Designing a nanobody against Oweho_1499

The target is Oweho_1499, a nucleoid-associated protein from Flavobacteriales. The site is a largely hydrophobic surface formed by helices and an adjoining strand and loop, with polar and charged residues among the nonpolar ones.

Target sequence: MGDMMGQLKDAQQKMEETKERLKSITMVEESNNGKIKVTISAAREIKDIHIDESLLQDTEELSDNLVLTLNKAMEKANNVNESEMQGAAAGMMNMPGMGNLFGK

Starting nanobody (VHH): EVQLQASGGGLVQAGGSLRLSCAASGSIDFIISMAWYRQSPGKERELVAKSIFQFTVYADSVKGRFTISNDAAKNTVDLQMNSLKPEDTAVYYCNAQVFSLNDDSSGDYFVWGQGTQVTVSS

A model of the two together, with the target as the first chain:
Amino acid sequence: MGDMMGQLKDAQQKMEETKERLKSITMVEESNNGKIKVTISAAREIKDIHIDESLLQDTEELSDNLVLTLNKAMEKANNVNESEMQGAAAGMMNMPGMGNLFGK
Amino acid sequence: EVQLQASGGGLVQAGGSLRLSCAASGSIDFIISMAWYRQSPGKERELVAKSIFQFTVYADSVKGRFTISNDAAKNTVDLQMNSLKPEDTAVYYCNAQVFSLNDDSSGDYFVWGQGTQVTVSS
């Protein structure tokens, strides 16, 4: 019984470590032939946005294209986040005694 | 949810100056742009100035007299209004376009601050 509480704390710590690692997993989504580039982490943090000066002539069009690029970047970040979290959960099922807790 | 608080309005003589300030607070998603709009009685709300990243746009009627500036670290946008005219009398509203950073939610939304009255007397 004491070992189960320790194993639960270890599993929680590994999930927290995975969430921290997600901040370091970055992706770049581009649009407008590379003139808009969004860098986002798998933790859903926007790290950088580059916009080419040639796109400054119509701020509404810029805003619309930026939102589309952000939507695509977020979709990628969500997919990677889910994959990494599922992988971490699956790895914990392979630890001694943990499979019974997650039912896999 | 982003919340906006506008301040700095008041009564001023023609030729005078005012500085409006808009502060964003609350659960801050990614702010795409911040802007000032104004509305006179019986008229539609019109864009006065907009800041998107390092780019600024002004209505023709205020170019050279008004300056928008932002501070991304403080999530504020100010509107410096110089050489004020009676035609600038209006309720001024700040606005932000915000992108949601939650899970698989996507898209943007707009947030409006409370209006602040600017009255320019001749």

Residues are numbered sequentially along each chain, not by an antibody scheme. Every structure and binding outcome here is predicted, and none has been measured. All mutations are in the binder, and each mutant is built on and compared with the working design, the best one so far.

1. What does D103Y do in CDR3, where the aspartate rests against target R44? Predicted binding is essentially unchanged, so the starting design stays. The tyrosine keeps the R44 contact and also packs against target E82 and hydrogen bonds to it, while binder I52 picks up target T59. Extra contacts evidently need not add up to a better design.

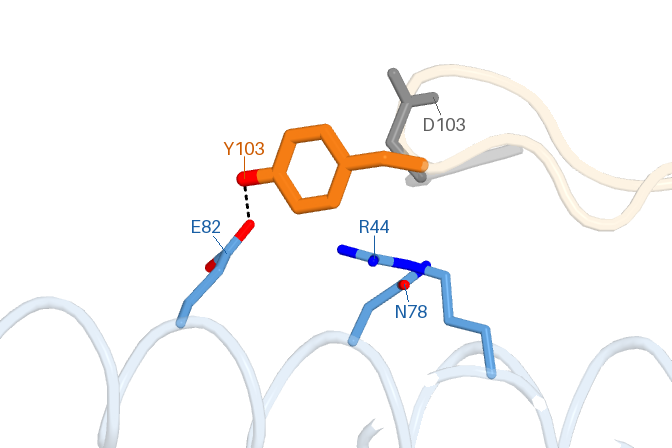
D103Y near target R44, N78 and E82, with the old side chain in gray, the new one in orange and target residues in blue. Throughout, dashed lines are the polar contacts of just the one model drawn; some don't hold up in repeat predictions, and the text doesn't count them.

2. How does F99G fare, removing a CDR3 ring that lies on target L70, N71 and M74? Predicted binding is much weaker, and the mutant has no reliable placement on the target. Glycine probably leaves this helical surface uncovered and loosens the loop too.

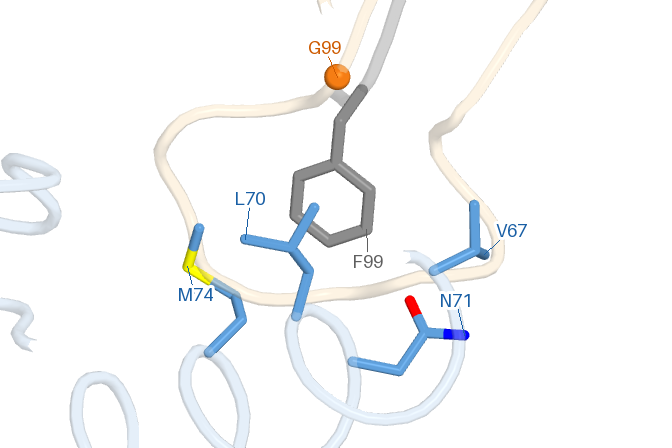
F99G laid onto the earlier design's pose, beside target V67, L70, N71 and M74.

3. In CDR1, F30 packs against target I46 and I49, so what follows from F30I? The mutation is expected to hurt, and the binding mode becomes uncertain. Isoleucine is also hydrophobic, but it may lack the reach and breadth to cover both target side chains.

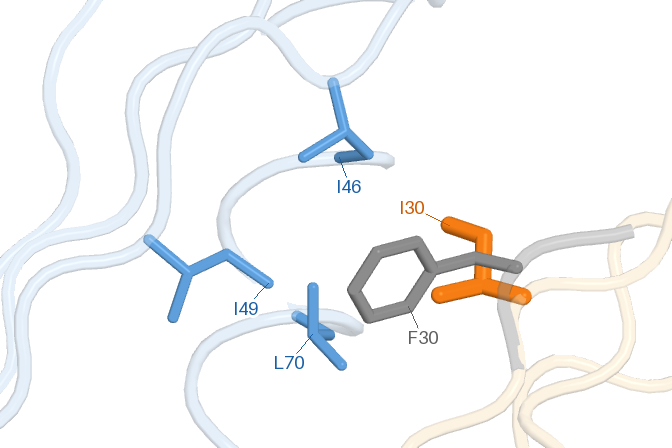
F30I with target I46, I49 and L70.

4. What happens when F53Y adds a hydroxyl to the CDR2 ring that sits among target I49, I51 and L66? Predicted binding is sharply reduced, with no dependable model of the complex. Those three side chains cannot hydrogen bond, so the hydroxyl may be both crowded and buried without a partner.

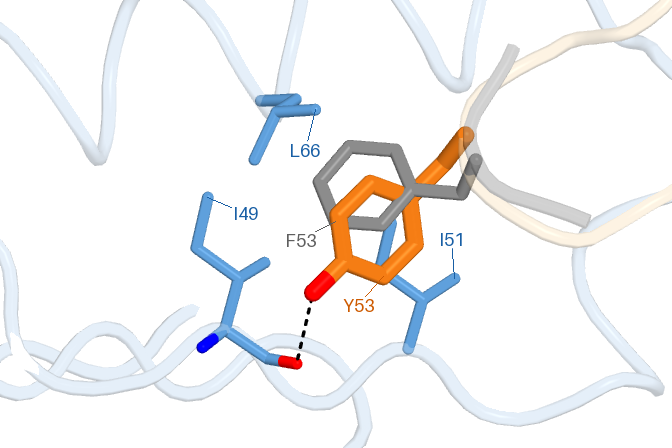
F53Y with target I49, I51 and L66.

5. The backbone of G107 in CDR3 hydrogen bonds to target N71, so what does a side chain there, G107L, bring? This mutant is far inferior by the score and finds no clear pose. The loop may need a backbone shape that suits glycine, or there may be no room for leucine.

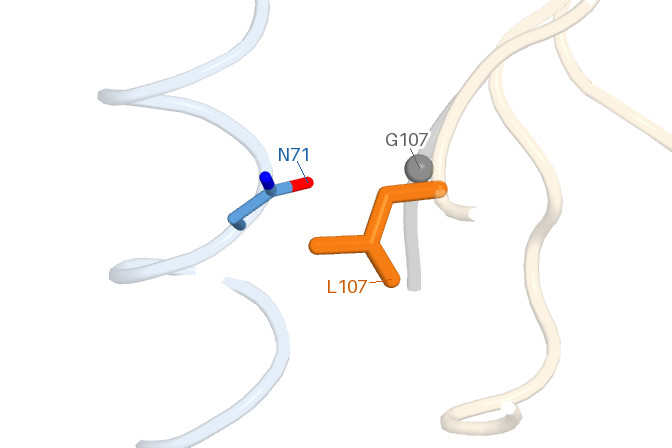
G107L beside target N71.

6. What comes of F53T+F55W+S106T? In CDR2, F53 touches target I49, I51 and L66, and F55 touches target L56 and L62, while S106 in CDR3 only grazes target N71. The combination is predicted to weaken binding. T53 keeps I49 and I51 but loses L66. W55 gives up L62, packs on target I51, E53 and L56, and hydrogen bonds to the I51 backbone. T106 makes no lasting contact, and binder I52 loses target S63. Thinner hydrophobic packing is a plausible cause, though no single mutation can be blamed.

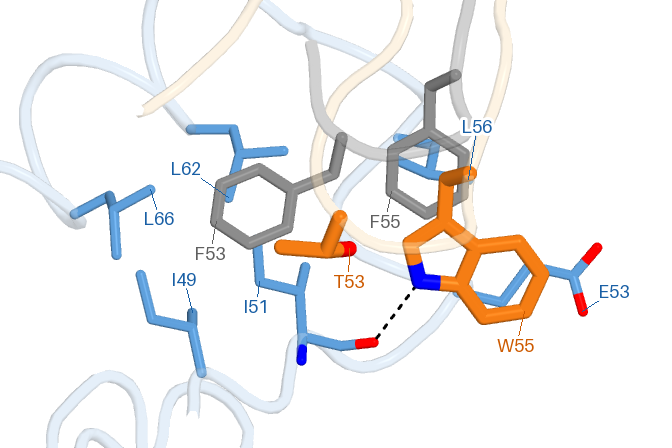
F53T and F55W with target I49, I51, E53, L56, L62 and L66.

7. How does F99V compare with the phenylalanine on target L70, N71 and M74? Predicted binding is far weaker, and no convincing pose emerges. Valine is nonpolar but probably too short to span the patch that the ring covers.

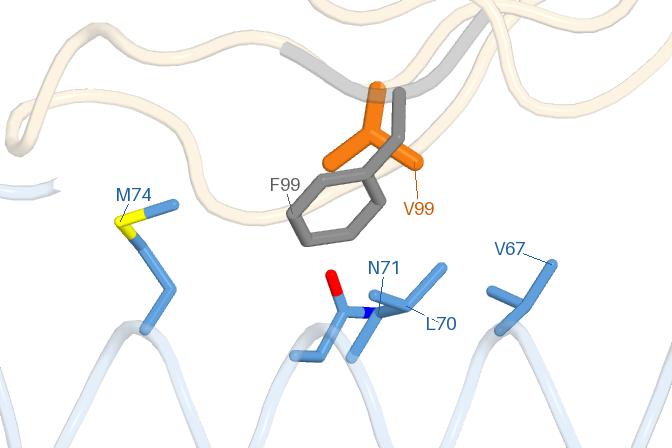
F99V with target V67, L70, N71 and M74.

8. What is the effect of F53R+S100L+D108L? F53 lies on target I49, I51 and L66, while in CDR3 S100 brushes target M74 and D108 packs on target V67. The set is expected to hurt badly, and the complex cannot be modelled with confidence. Putting a charge in the hydrophobic cluster is a likely problem, but the two leucines could also contribute.

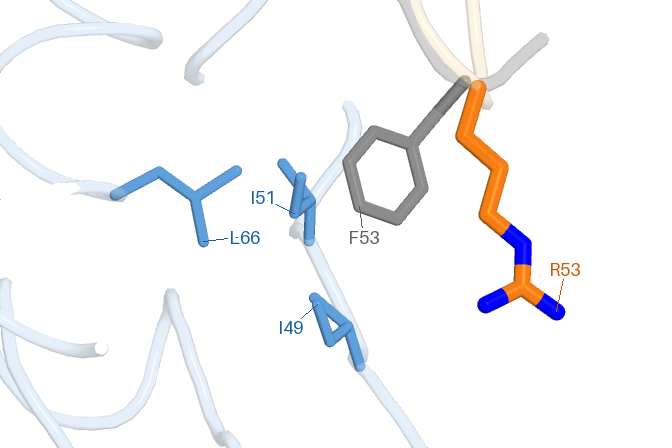
F53R laid onto the earlier design's pose, with target I49, I51 and L66.

9. S105 in CDR3 has no consistent contact with the target, so what does S105Y change? Predicted binding stays about level, and the mutation is not kept. The tyrosine finds no steady partner either, suggesting that this position lies outside the interface. Binder F53 loses its contact with target L66, at no evident cost.

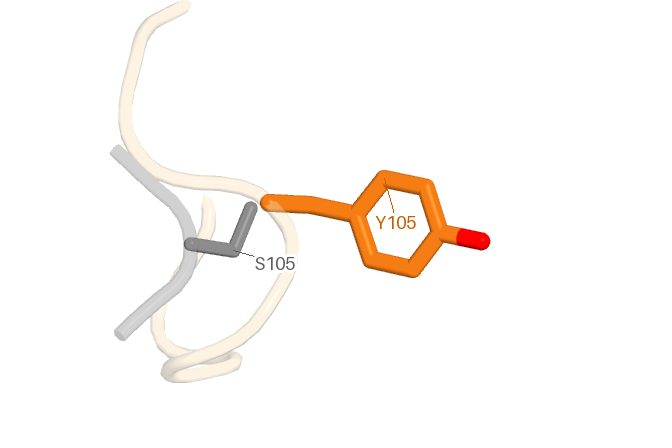
S105Y, with no target residue close enough to be drawn.

10. What about F99L, an aliphatic replacement for the ring on target L70, N71 and M74? Predicted binding is greatly reduced, again without a trustworthy pose. Leucine is longer than valine and still falls well behind, which points to a need for a flat aromatic surface rather than hydrophobicity alone.

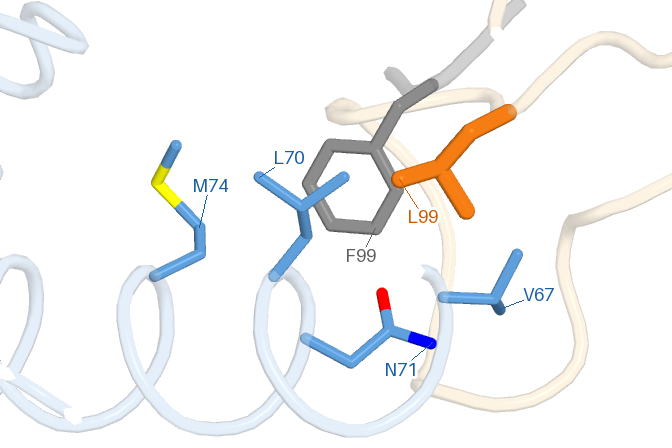
F99L with target V67, L70, N71 and M74.

11. And F99Y, which adds a hydroxyl to that same ring on target L70, N71 and M74? It is predicted to strengthen binding, and this mutant becomes the working design. The tyrosine no longer packs on M74, but it stays on L70 and N71 and hydrogen bonds both to N71 and to the backbone of L70 and N71. The hydroxyl probably helps because it finds polar partners here, unlike at position 53.

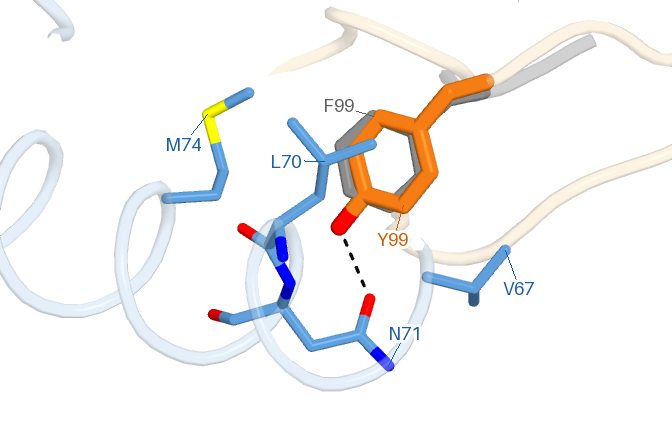
F99Y with target V67, L70, N71 and M74.

12. What does Y99I do, given that the tyrosine packs and hydrogen bonds at target L70 and N71? The mutant is markedly inferior by the score, with no settled position on the target. Isoleucine offers neither ring nor hydroxyl, which fits the pattern of the other non-aromatic residues at this position.

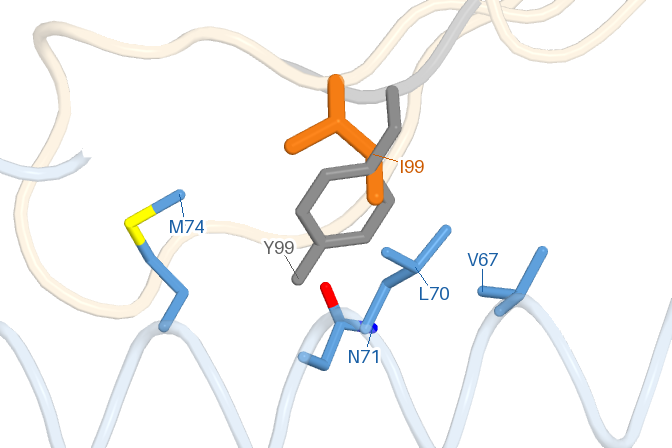
Y99I with target V67, L70, N71 and M74.

13. In the working design F55 packs against target E53 and L56, so how does F55R fare? Predicted binding is much weaker, and the pose is unresolved. Arginine might in principle pair with the glutamate, but a flexible, charged side chain is probably a poor substitute for a ring against the leucine.

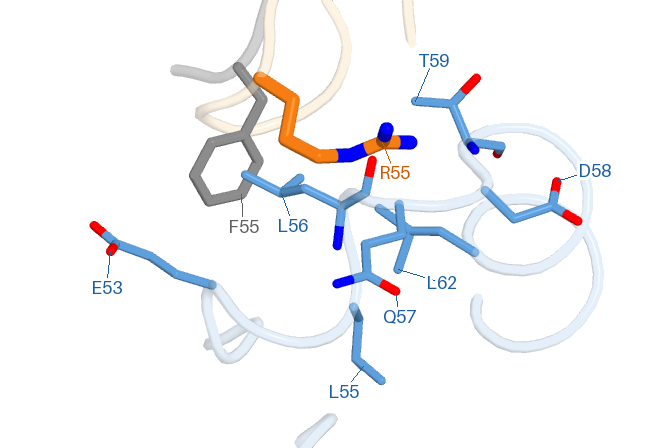
F55R laid onto the earlier design's pose, with target E53, L55, L56, Q57, D58, T59 and L62.

14. What if F55W puts a larger ring against target E53 and L56? Predicted binding is about the same, so F55 stays. Tryptophan keeps both contacts and adds target I51, suggesting that either aromatic residue fits. It also hints that the loss in mutant 6 came from the other mutations, although the background differs.

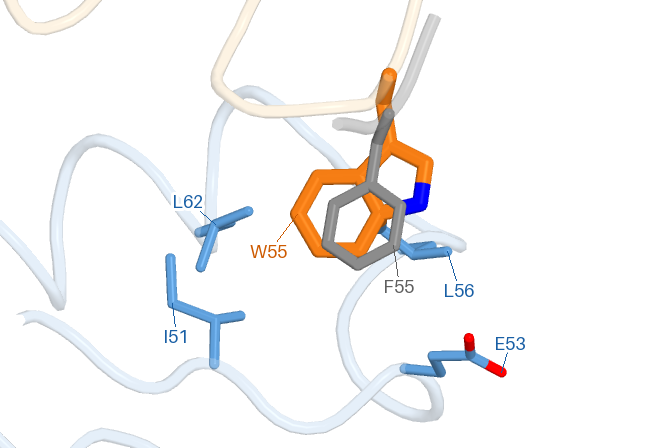
F55W with target I51, E53, L56 and L62.

15. How does Y99I+S106M+D108T turn out? Y99 packs and hydrogen bonds at target L70 and N71, S106 lightly touches N71, and D108 rests on target V67. These mutations are predicted to weaken binding severely and leave no credible pose. Y99I causes a large loss on its own, so all this says about the other two is that they do not rescue it.

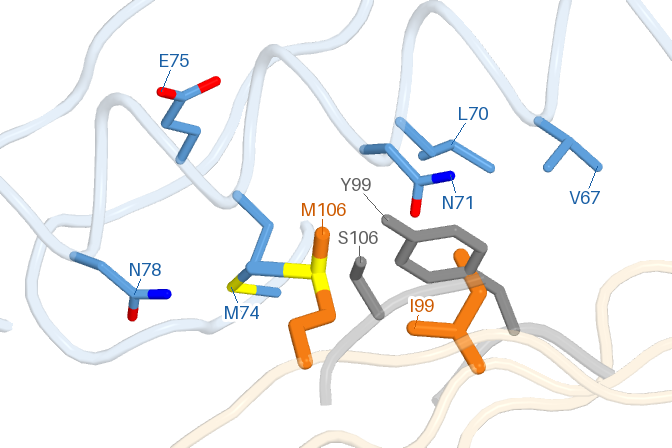
Y99I and S106M with target V67, L70, N71, M74, E75 and N78.

16. What results from F53I+L101V+D103G? F53 packs on target I49, I51 and L66, L101 in CDR3 packs on target I46 and M74, and D103 now forms a salt bridge with target R44. Predicted binding is improved, and all three mutations enter the working design. I53 keeps the contacts of the ring, V101 holds M74 and trades I46 for R44, and G103 only skims target R44 and N78. Binder Q97 regains a hydrogen bond to target S63. The credit cannot be divided, but this combination evidently needs neither an aromatic residue at 53 nor the salt bridge.

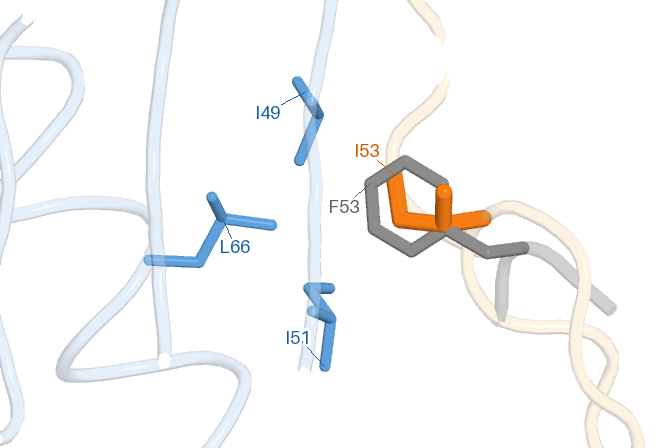
F53I with target I49, I51 and L66.

17. Where does K50Y+Y99F+V101P lead? K50 in CDR2 just reaches target T59, Y99 packs on target L70 and hydrogen bonds at L70 and N71, and V101 lies against target R44 and M74. Predicted binding falls steeply, and no pose is well supported. Y99F removes the hydroxyl that helped earlier, proline may distort CDR3, and tyrosine may crowd position 50, but these effects cannot be separated.

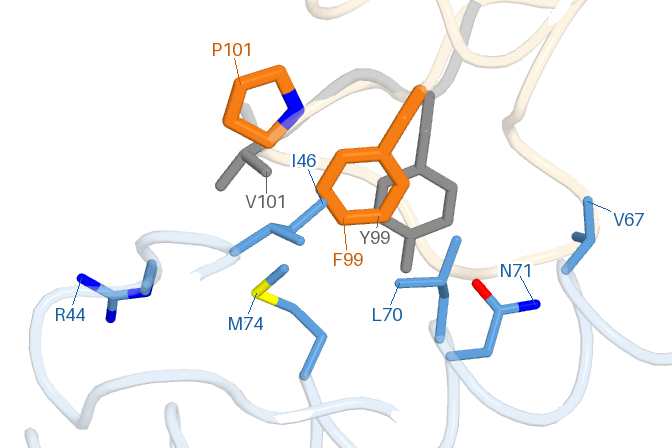
Y99F and V101P laid onto the earlier design's pose, with target R44, I46, V67, L70, N71 and M74.

18. Q97 in CDR3 hydrogen bonds to target S63, so what does Q97F do? It is expected to help, and it joins the working design. The ring packs on target S63 and V67, and binder K50 gains a hydrogen bond to target T59. Covering this part of the helix, including the nonpolar valine, seems to be worth more than the glutamine's hydrogen bond.

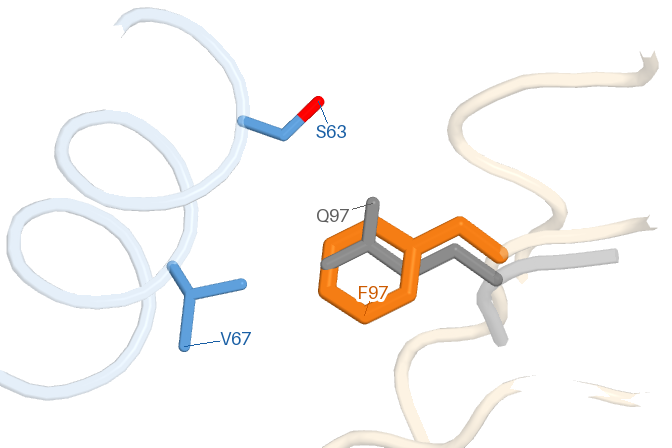
Q97F with target S63 and V67.

19. What happens when F97V shrinks the side chain lying on target S63 and V67? Predicted binding is far weaker, so F97 stays. Valine loses V67 and scarcely reaches S63. Binder Y99 gains packing on target N71, but binder V57 loses target T59 and binder V101 loses target R44. The position appears to need length as well as hydrophobicity, and shortening it may shift the whole interface.

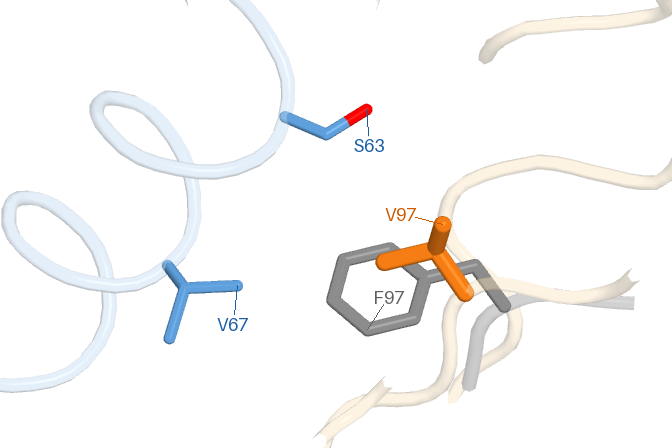
F97V with target S63 and V67.

The best design overall is mutant 18, which carries F53I+Q97F+F99Y+L101V+D103G. It is far superior to the start by the score, though its predicted interface is only moderately confident.

Final sequence: EVQLQASGGGLVQAGGSLRLSCAASGSIDFIISMAWYRQSPGKERELVAKSIIQFTVYADSVKGRFTISNDAAKNTVDLQMNSLKPEDTAVYYCNAFVYSVNGDSSGDYFVWGQGTQVTVSS

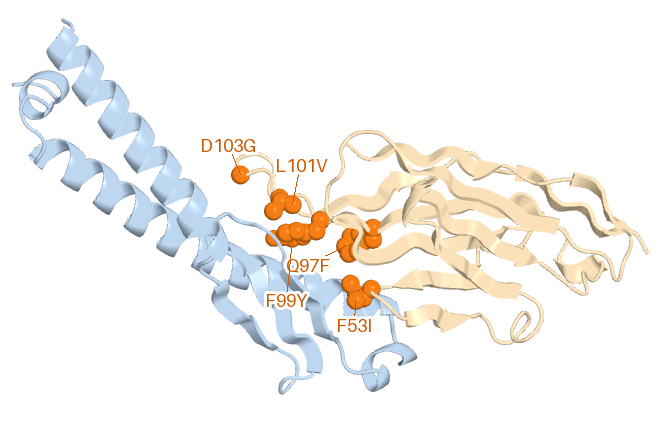
The whole final complex, with the target in pale blue, the binder in pale orange and the side chains that differ from the start as orange spheres.

For this target, the predictions favor broad hydrophobic coverage with a few well-placed hydrogen bonds. In CDR3 they favor phenylalanine at 97, over target S63 and V67, and tyrosine at 99, which in the final model packs on target I46 and L70 and hydrogen bonds to N71. In CDR1, phenylalanine at 30 covers target I46 and I49. In CDR2, position 53 suits a fully nonpolar residue, isoleucine or phenylalanine, against target I49, I51 and L66, and position 55 suits phenylalanine or tryptophan beside target E53 and L56. Binder I32, K50, I52, V57, V101 and D108 complete the modelled interface.

The predictions argue against non-aromatic residues at 99, valine at 97, isoleucine at 30, arginine at 55 and replacing G107 with leucine. They also disfavor tyrosine at 53 and, less certainly, other polar or charged residues there. Tyrosine at the peripheral positions 103 and 105 brings no predicted gain.